Interviewer: This site on YceK, from Lactobacillaceae, sets oily side chains among charged and polar ones, so a binder must cover the former while accommodating the latter.

The target is: MDIKQSPVSATDEFKRRIFFALSEPGRYKIVRMLYRVGHEMGCSELNRHVEIDKSTMSYHLRTLREIGLVTTRTQGREKFVQLNVDRINAVLPGLLASL

The starting 79-residue minibinder is: MSEFEDIRELLKLFKKFIKSWSDEKFLKYGYPILKGAYEQILKSIEKSKELSEEEKKELRELAEDFIREVKERRKEILA

Predicted starting complex, target first:
């Protein structure tokens, strides 16, 4: 008899990562901005809207990417950042809408 | 938005999720998650160079209200 693995433990881990990310006000601001804009943003544009120095911004974006909250792509010398809206909504419906 | 408003809105956001877990999942996942969030938010308040002491006092009170509500739910489940 196979014991079904609960899908909850992977989902609950991602929930934990989301709350961890948002508990830092700088990362909260980044996620809120990306959600309200509703499309990817260039890192230069994002940095201008979120008044955080460049090294702190880079560190936060790396954290958000490693957790799975954003994806990045490079075009030329510019990096673009997009919030993984569908993935977040799948585990915490209503969270992003509250931003 | 000011740092004060950001932290206040963050606490309001997290407060909305206190009851989003089932009882079992709250004890196992929700409580440690929200307690950890509270601790990180307190560190941000105390480290801030932009918040006035009055703003820090007000945010500490909001953070304490938040953690009190988290602990009350835990007590209700365990009662």
């Amino acid at each position: 008899m196979d014991i079904k693995q609960s899908p909850v433990s992977a989902t609950d881990e991602f929930k934990r990562r989301i709350f961890f990310a948002l508990s830092e006000p700088g990362r909260y601001k980044i996620v809120r901005m990306l959600y309200r804009v509703g499309h990817e943003m260039g890192c230069s544009e994002l940095n201008r809207h979120v008044e955080i120095d460049k090294s702190t911004m880079s560190y936060h974006l790396r954290t958000l990417r490693e957790i799975g909250l954003v994806t990045t792509r490079t075009q030329g010398r510019e990096k673009f950042v997009q919030l993984n809206v569908d993935r977040i909504n799948a585990v915490l419906p209503g969270l992003l809408a509250s931003l | 938005m000011s740092e004060f408003e950001d932290i206040r809105e963050l606490l309001k956001l997290f407060k909305k999720f206190i009851k989003s877990w089932s009882d079992e999942k709250f004890l196992k996942y929700g409580y440690p998650i929200l307690k950890g969030a509270y601790e990180q938010i307190l560190k941000s308040i105390e480290k801030s160079k932009e918040l006035s002491e009055e703003e820090k006092k007000e945010l500490r009170e909001l953070a304490e209200d938040f953690i009190r509500e988290v602990k009350e739910r835990r007590k209700e489940i365990l009662a």

How do they meet?

Designer: Two binder helices lie against the target, around its F19, L22, S23 and P25. All structures and binding effects here are computed rather than measured, and may be mistaken.

Interviewer: What would you anticipate from L10->Q + K25->D in the binder?

Designer: A large predicted decline. Binder L10 rests against target L22, S23 and Y28, and binder K25 against target V8. The candidate has no reliable placement. Burying a polar amide may be costly, but neither edit is isolated.

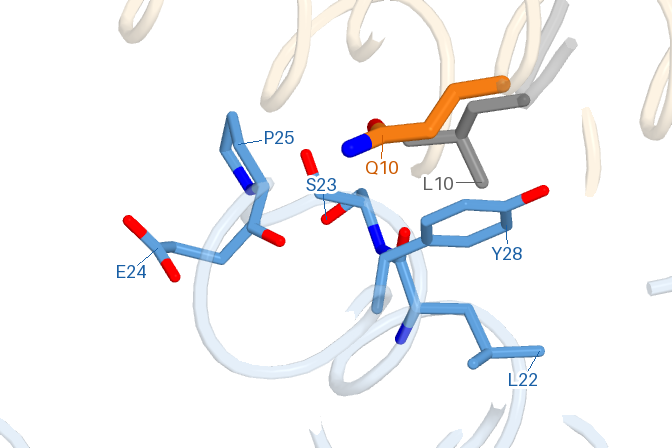
L10->Q near target L22, S23 and Y28, with the old side chain gray, the new orange and target residues blue. Only one of the repeated predictions is pictured each time, with dashes for its possible hydrogen bonds; the discussion ignores those that don't recur across predictions.

Interviewer: Is F14->L a gain-of-affinity edit?

Designer: No, predicted affinity falls sharply. Binder F14 contacts target F19, L22 and S23, and with leucine no convincing complex emerges. The smaller side chain probably cannot replace the ring's broad face.

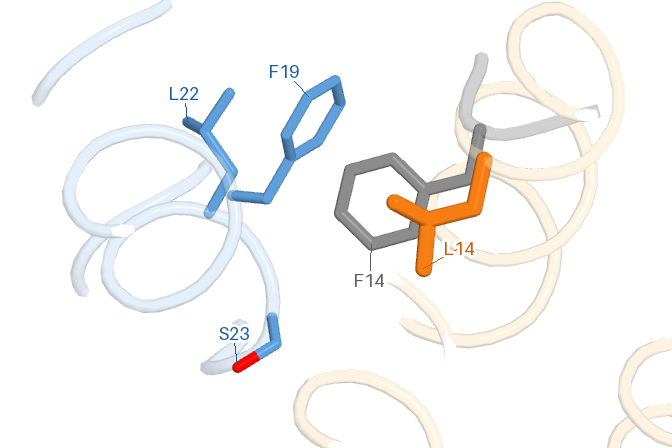
F14->L beside target F19, L22 and S23.

Interviewer: Is D6->Y + F17->L predicted to strengthen or weaken binding?

Designer: To weaken it greatly, leaving the docking uncertain. Binder D6 forms a salt bridge with target R32, while binder F17 meets target F19, L92 and L95. Losing either the charge or the ring could be responsible.

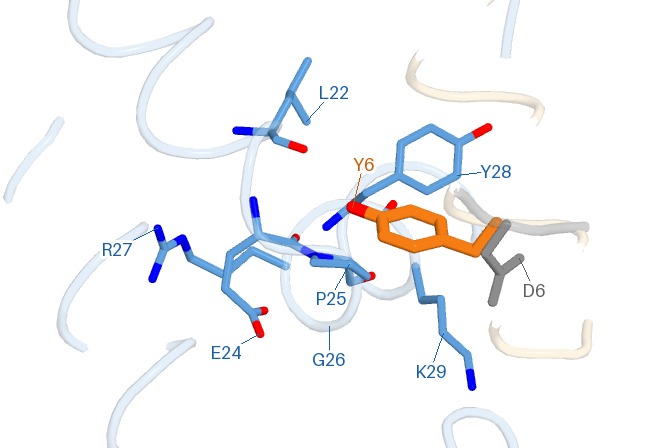
D6->Y, overlaid on the earlier pose, near target Y28 and K29.

Interviewer: How would you describe the impact of S44->N?

Designer: Positive, by prediction, so this becomes the current lead. Like serine, asparagine touches target P25, but it adds a hydrogen bond to the target's S23 backbone, probably through its longer reach. Binder D6 also gains a salt bridge with target K29.

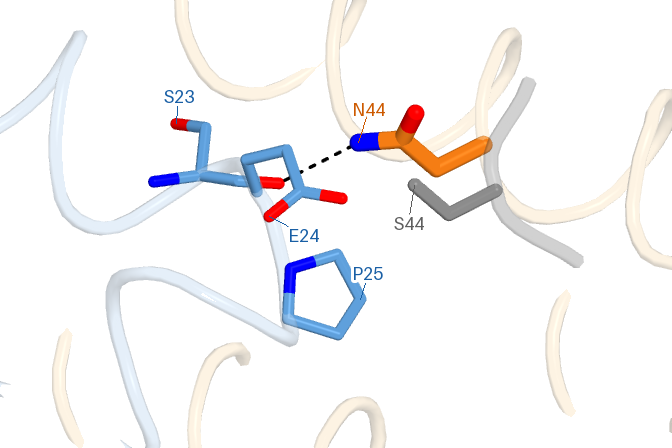
S44->N beside target S23, E24 and P25.

Interviewer: What would you expect from F14->A + L42->K?

Designer: A steep predicted decline, with no dependable pose. Binder L42 has no steady target contact, whereas binder F14 covers target F19 and L22. Removing the ring is the likelier cause, though the lysine may contribute.

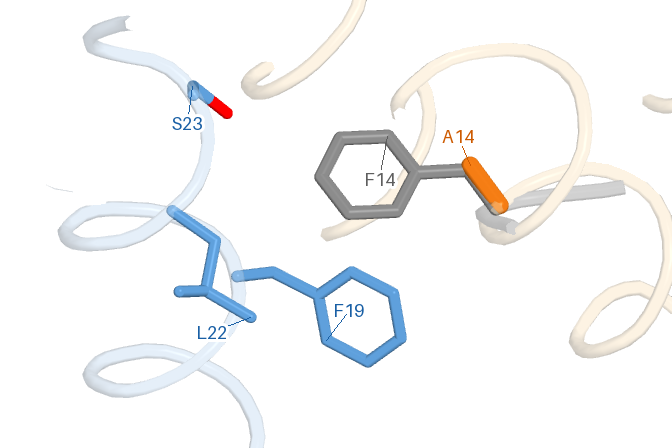
F14->A, overlaid on the earlier pose, near target F19, L22 and S23.

Interviewer: Does D6->Q + F17->I raise affinity?

Designer: No, modelled affinity drops heavily, and the binder's placement is unresolved. Glutamine cannot keep the salt bridges to target K29 and R32, and isoleucine offers no ring to target F19, L92 and L95. Either loss could matter.

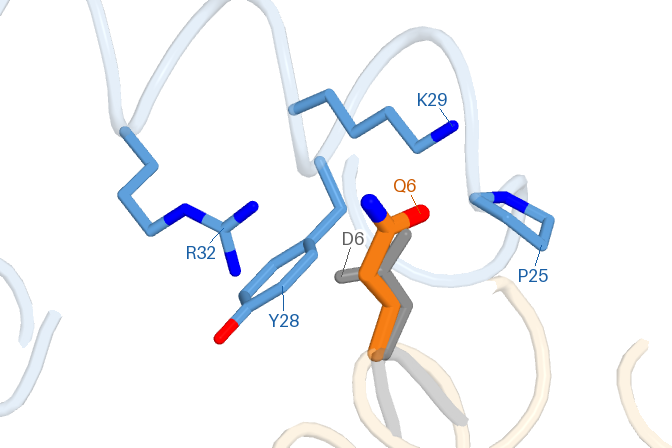
D6->Q, overlaid on the earlier pose, near target K29 and R32.

Interviewer: Should Y29->L + N44->S strengthen or weaken binding?

Designer: Neither; predicted binding stays about the same, and the current lead stands. Leucine keeps the tyrosine's contact with target D12, while serine gives up the bond to the target's S23 backbone. The leucine might compensate, but the contacts don't show how.

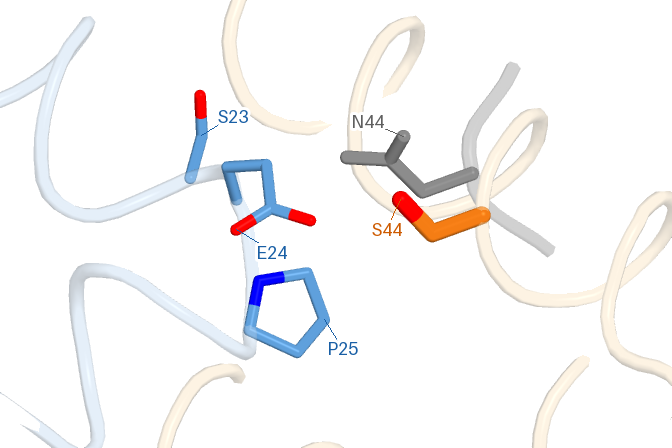
N44->S beside target S23, E24 and P25.

Interviewer: What impact does E3->K + I41->V have?

Designer: A negligible one is predicted, so neither edit is kept. Binder E3 only grazes target P25, and lysine finds no lasting contact. Valine touches target S23 as isoleucine does.

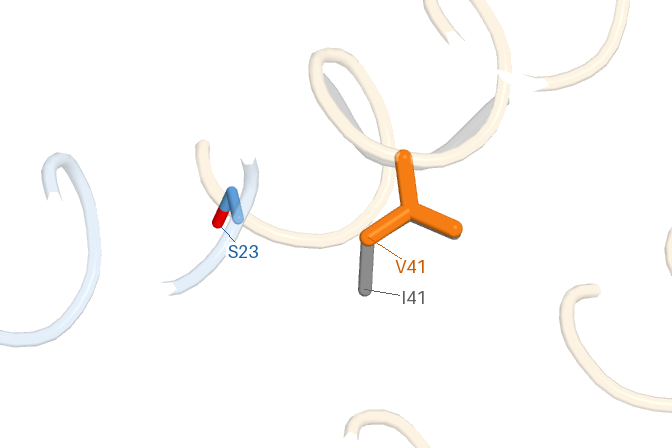
I41->V beside target S23.

Interviewer: What do you anticipate with L13->P + Y29->H?

Designer: A large decline in computed binding. Binder position 13 shifts from target L95 to L99, and several contacts elsewhere disappear, although histidine gains a hydrogen bond to target D12. Proline lacks a backbone amide hydrogen and may distort the first helix, but its effect isn't isolated.

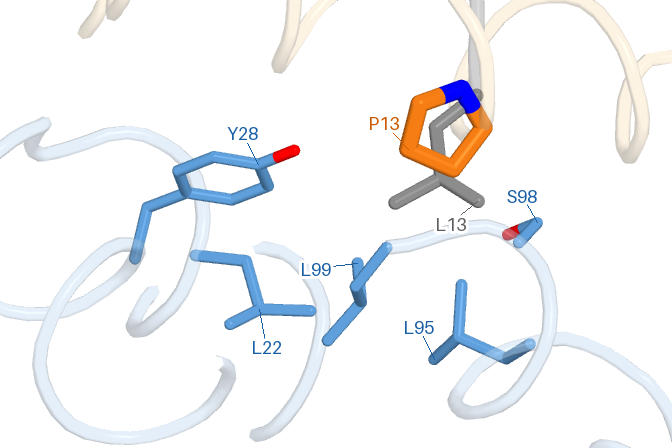
L13->P near target L95, S98 and L99.

Interviewer: Is Q40->N a gain-of-affinity edit?

Designer: Yes, predicted affinity improves, making this the current lead. Glutamine simply rests against target S23, whereas asparagine hydrogen-bonds to it. The shorter amide seems better placed, even though binder D6 loses its bridge to target K29.

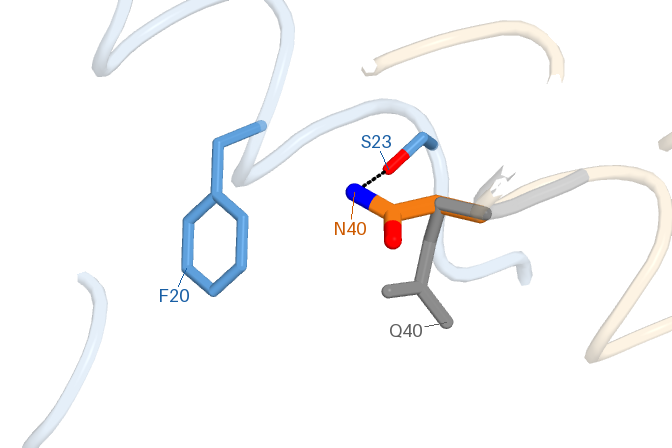
Q40->N beside target F20 and S23.

Interviewer: Is I33->E predicted to strengthen or weaken binding?

Designer: To weaken it severely. Binder I33 lies against target R16 and F19. Glutamate forms a salt bridge with that arginine but leaves the ring, and binder W21 and N44 lose hydrogen bonds to the target. The charge pair apparently cannot repay those losses.

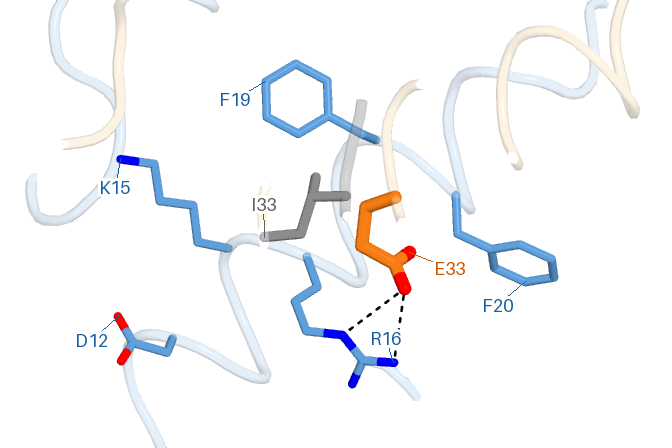
I33->E near target R16 and F19.

Interviewer: How would you describe the effect of D6->I + F14->K?

Designer: Strongly negative in the prediction, with no trustworthy pose. The candidate removes the salt bridge to target R32 and puts a charge where a ring meets target F19 and L22. Both changes plausibly hurt.

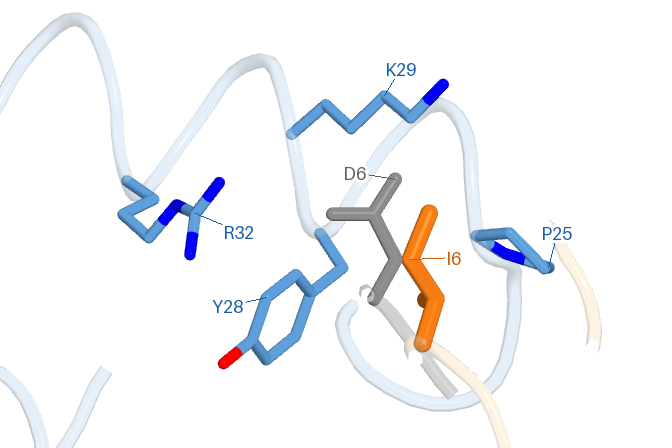
D6->I near target Y28, K29 and R32.

Interviewer: If you tried F14->W, what would you expect?

Designer: A large predicted decline. Tryptophan keeps the contacts with target F19 and S23 but loses target L22. Since leucine also fares badly, this spot seems to need phenylalanine's particular size and shape.

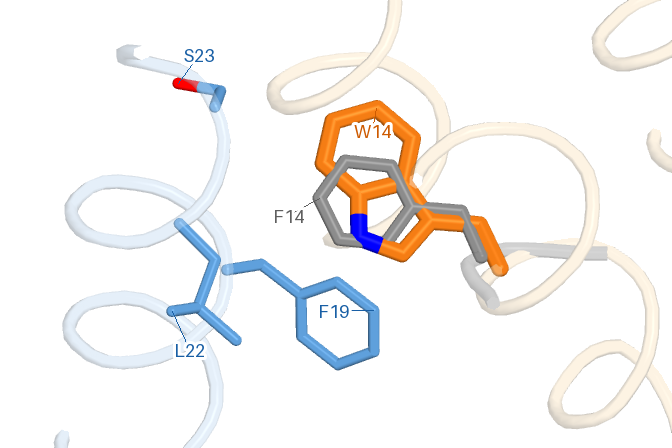
F14->W beside target F19, L22 and S23.

Interviewer: Does I33->W increase affinity?

Designer: No, predicted affinity is far lower, and no clear binding arrangement remains. The bulky ring may not fit where isoleucine meets target R16 and F19. Together with the glutamate result, that suggests a compact, nonpolar requirement.

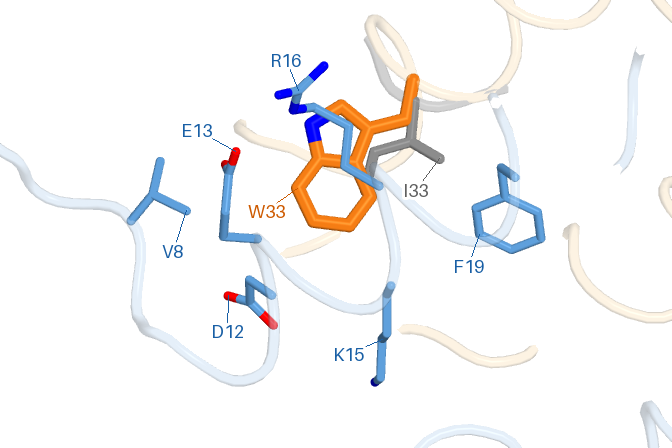
I33->W near target K15, R16 and F19.

Interviewer: Would I41->V + K43->E strengthen or weaken binding?

Designer: It is predicted to strengthen it, and both edits join the current lead. Valine still meets target S23, and binder position 43 has no steady target contact either way. Binder E3 gains contact with target P25 while other contacts lapse, so the interface doesn't clearly explain the gain.

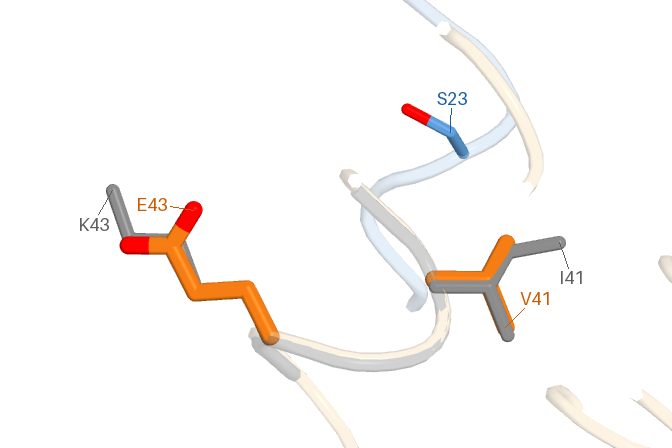
I41->V + K43->E, shown with target S23.

Interviewer: What is the impact of L10->I + G36->E?

Designer: Positive, as modelled, and both are carried forward. In the current lead, binder L10 touches only target Y28; isoleucine also reaches target L22, S23 and P25. Glutamate adds a salt bridge to target R16 where glycine has no steady contact. Either edit, or both, could supply the benefit.

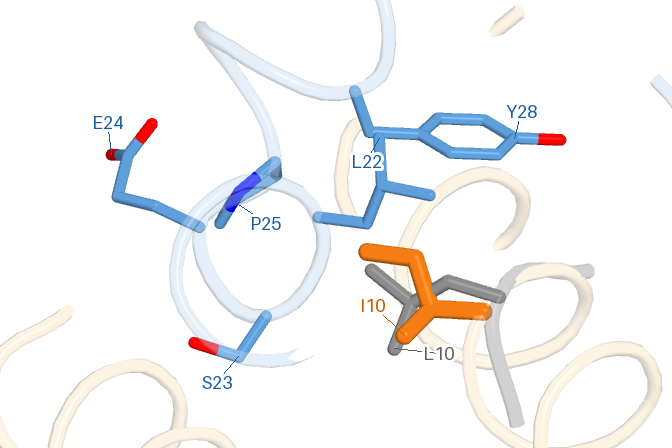
L10->I among target L22, S23, P25 and Y28.

Interviewer: What outcome would you anticipate for V41->L?

Designer: Essentially no predicted change, so valine stays. Leucine also touches target S23, while binder I10 loses contact with target L22 and S23. Position 41 seems tolerant of similar aliphatic side chains.

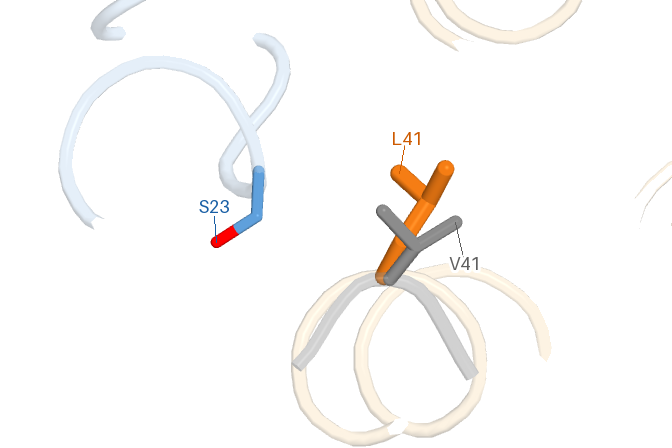
V41->L beside target S23.

Interviewer: Which design comes out best overall?

Designer: The one carrying L10->I + G36->E + Q40->N + I41->V + K43->E + S44->N. It is predicted to bind far better than the start, with a confidently modelled interface.

Its sequence is: MSEFEDIREILKLFKKFIKSWSDEKFLKYGYPILKEAYENVLENIEKSKELSEEEKKELRELAEDFIREVKERRKEILA

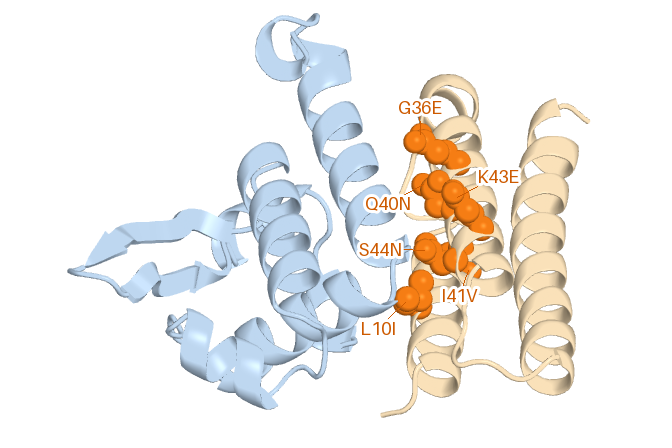
The final complex, with the target pale blue, the binder pale orange and side chains that differ from the start as orange spheres.

Interviewer: What does this target want from a binder?

Designer: The predictions favor a closely fitted nonpolar center. The clearest cases are phenylalanine at binder position 14 and isoleucine at 33, both against target F19. Binder I10 and F17 extend that surface, though their evidence comes from paired edits.

Around it, they favor asparagines at binder positions 40 and 44, near target S23, although only the hydrogen bond from 44 persists in the final model. Acidic side chains also appear to suit the rim, with binder D6 facing target K29 and R32 and binder E36 facing target R16, but neither is tested alone.

They disfavor resizing the ring at binder position 14, placing charge or bulk at 33, and probably putting proline in the first helix. A new polar contact seems to help only when the central packing survives.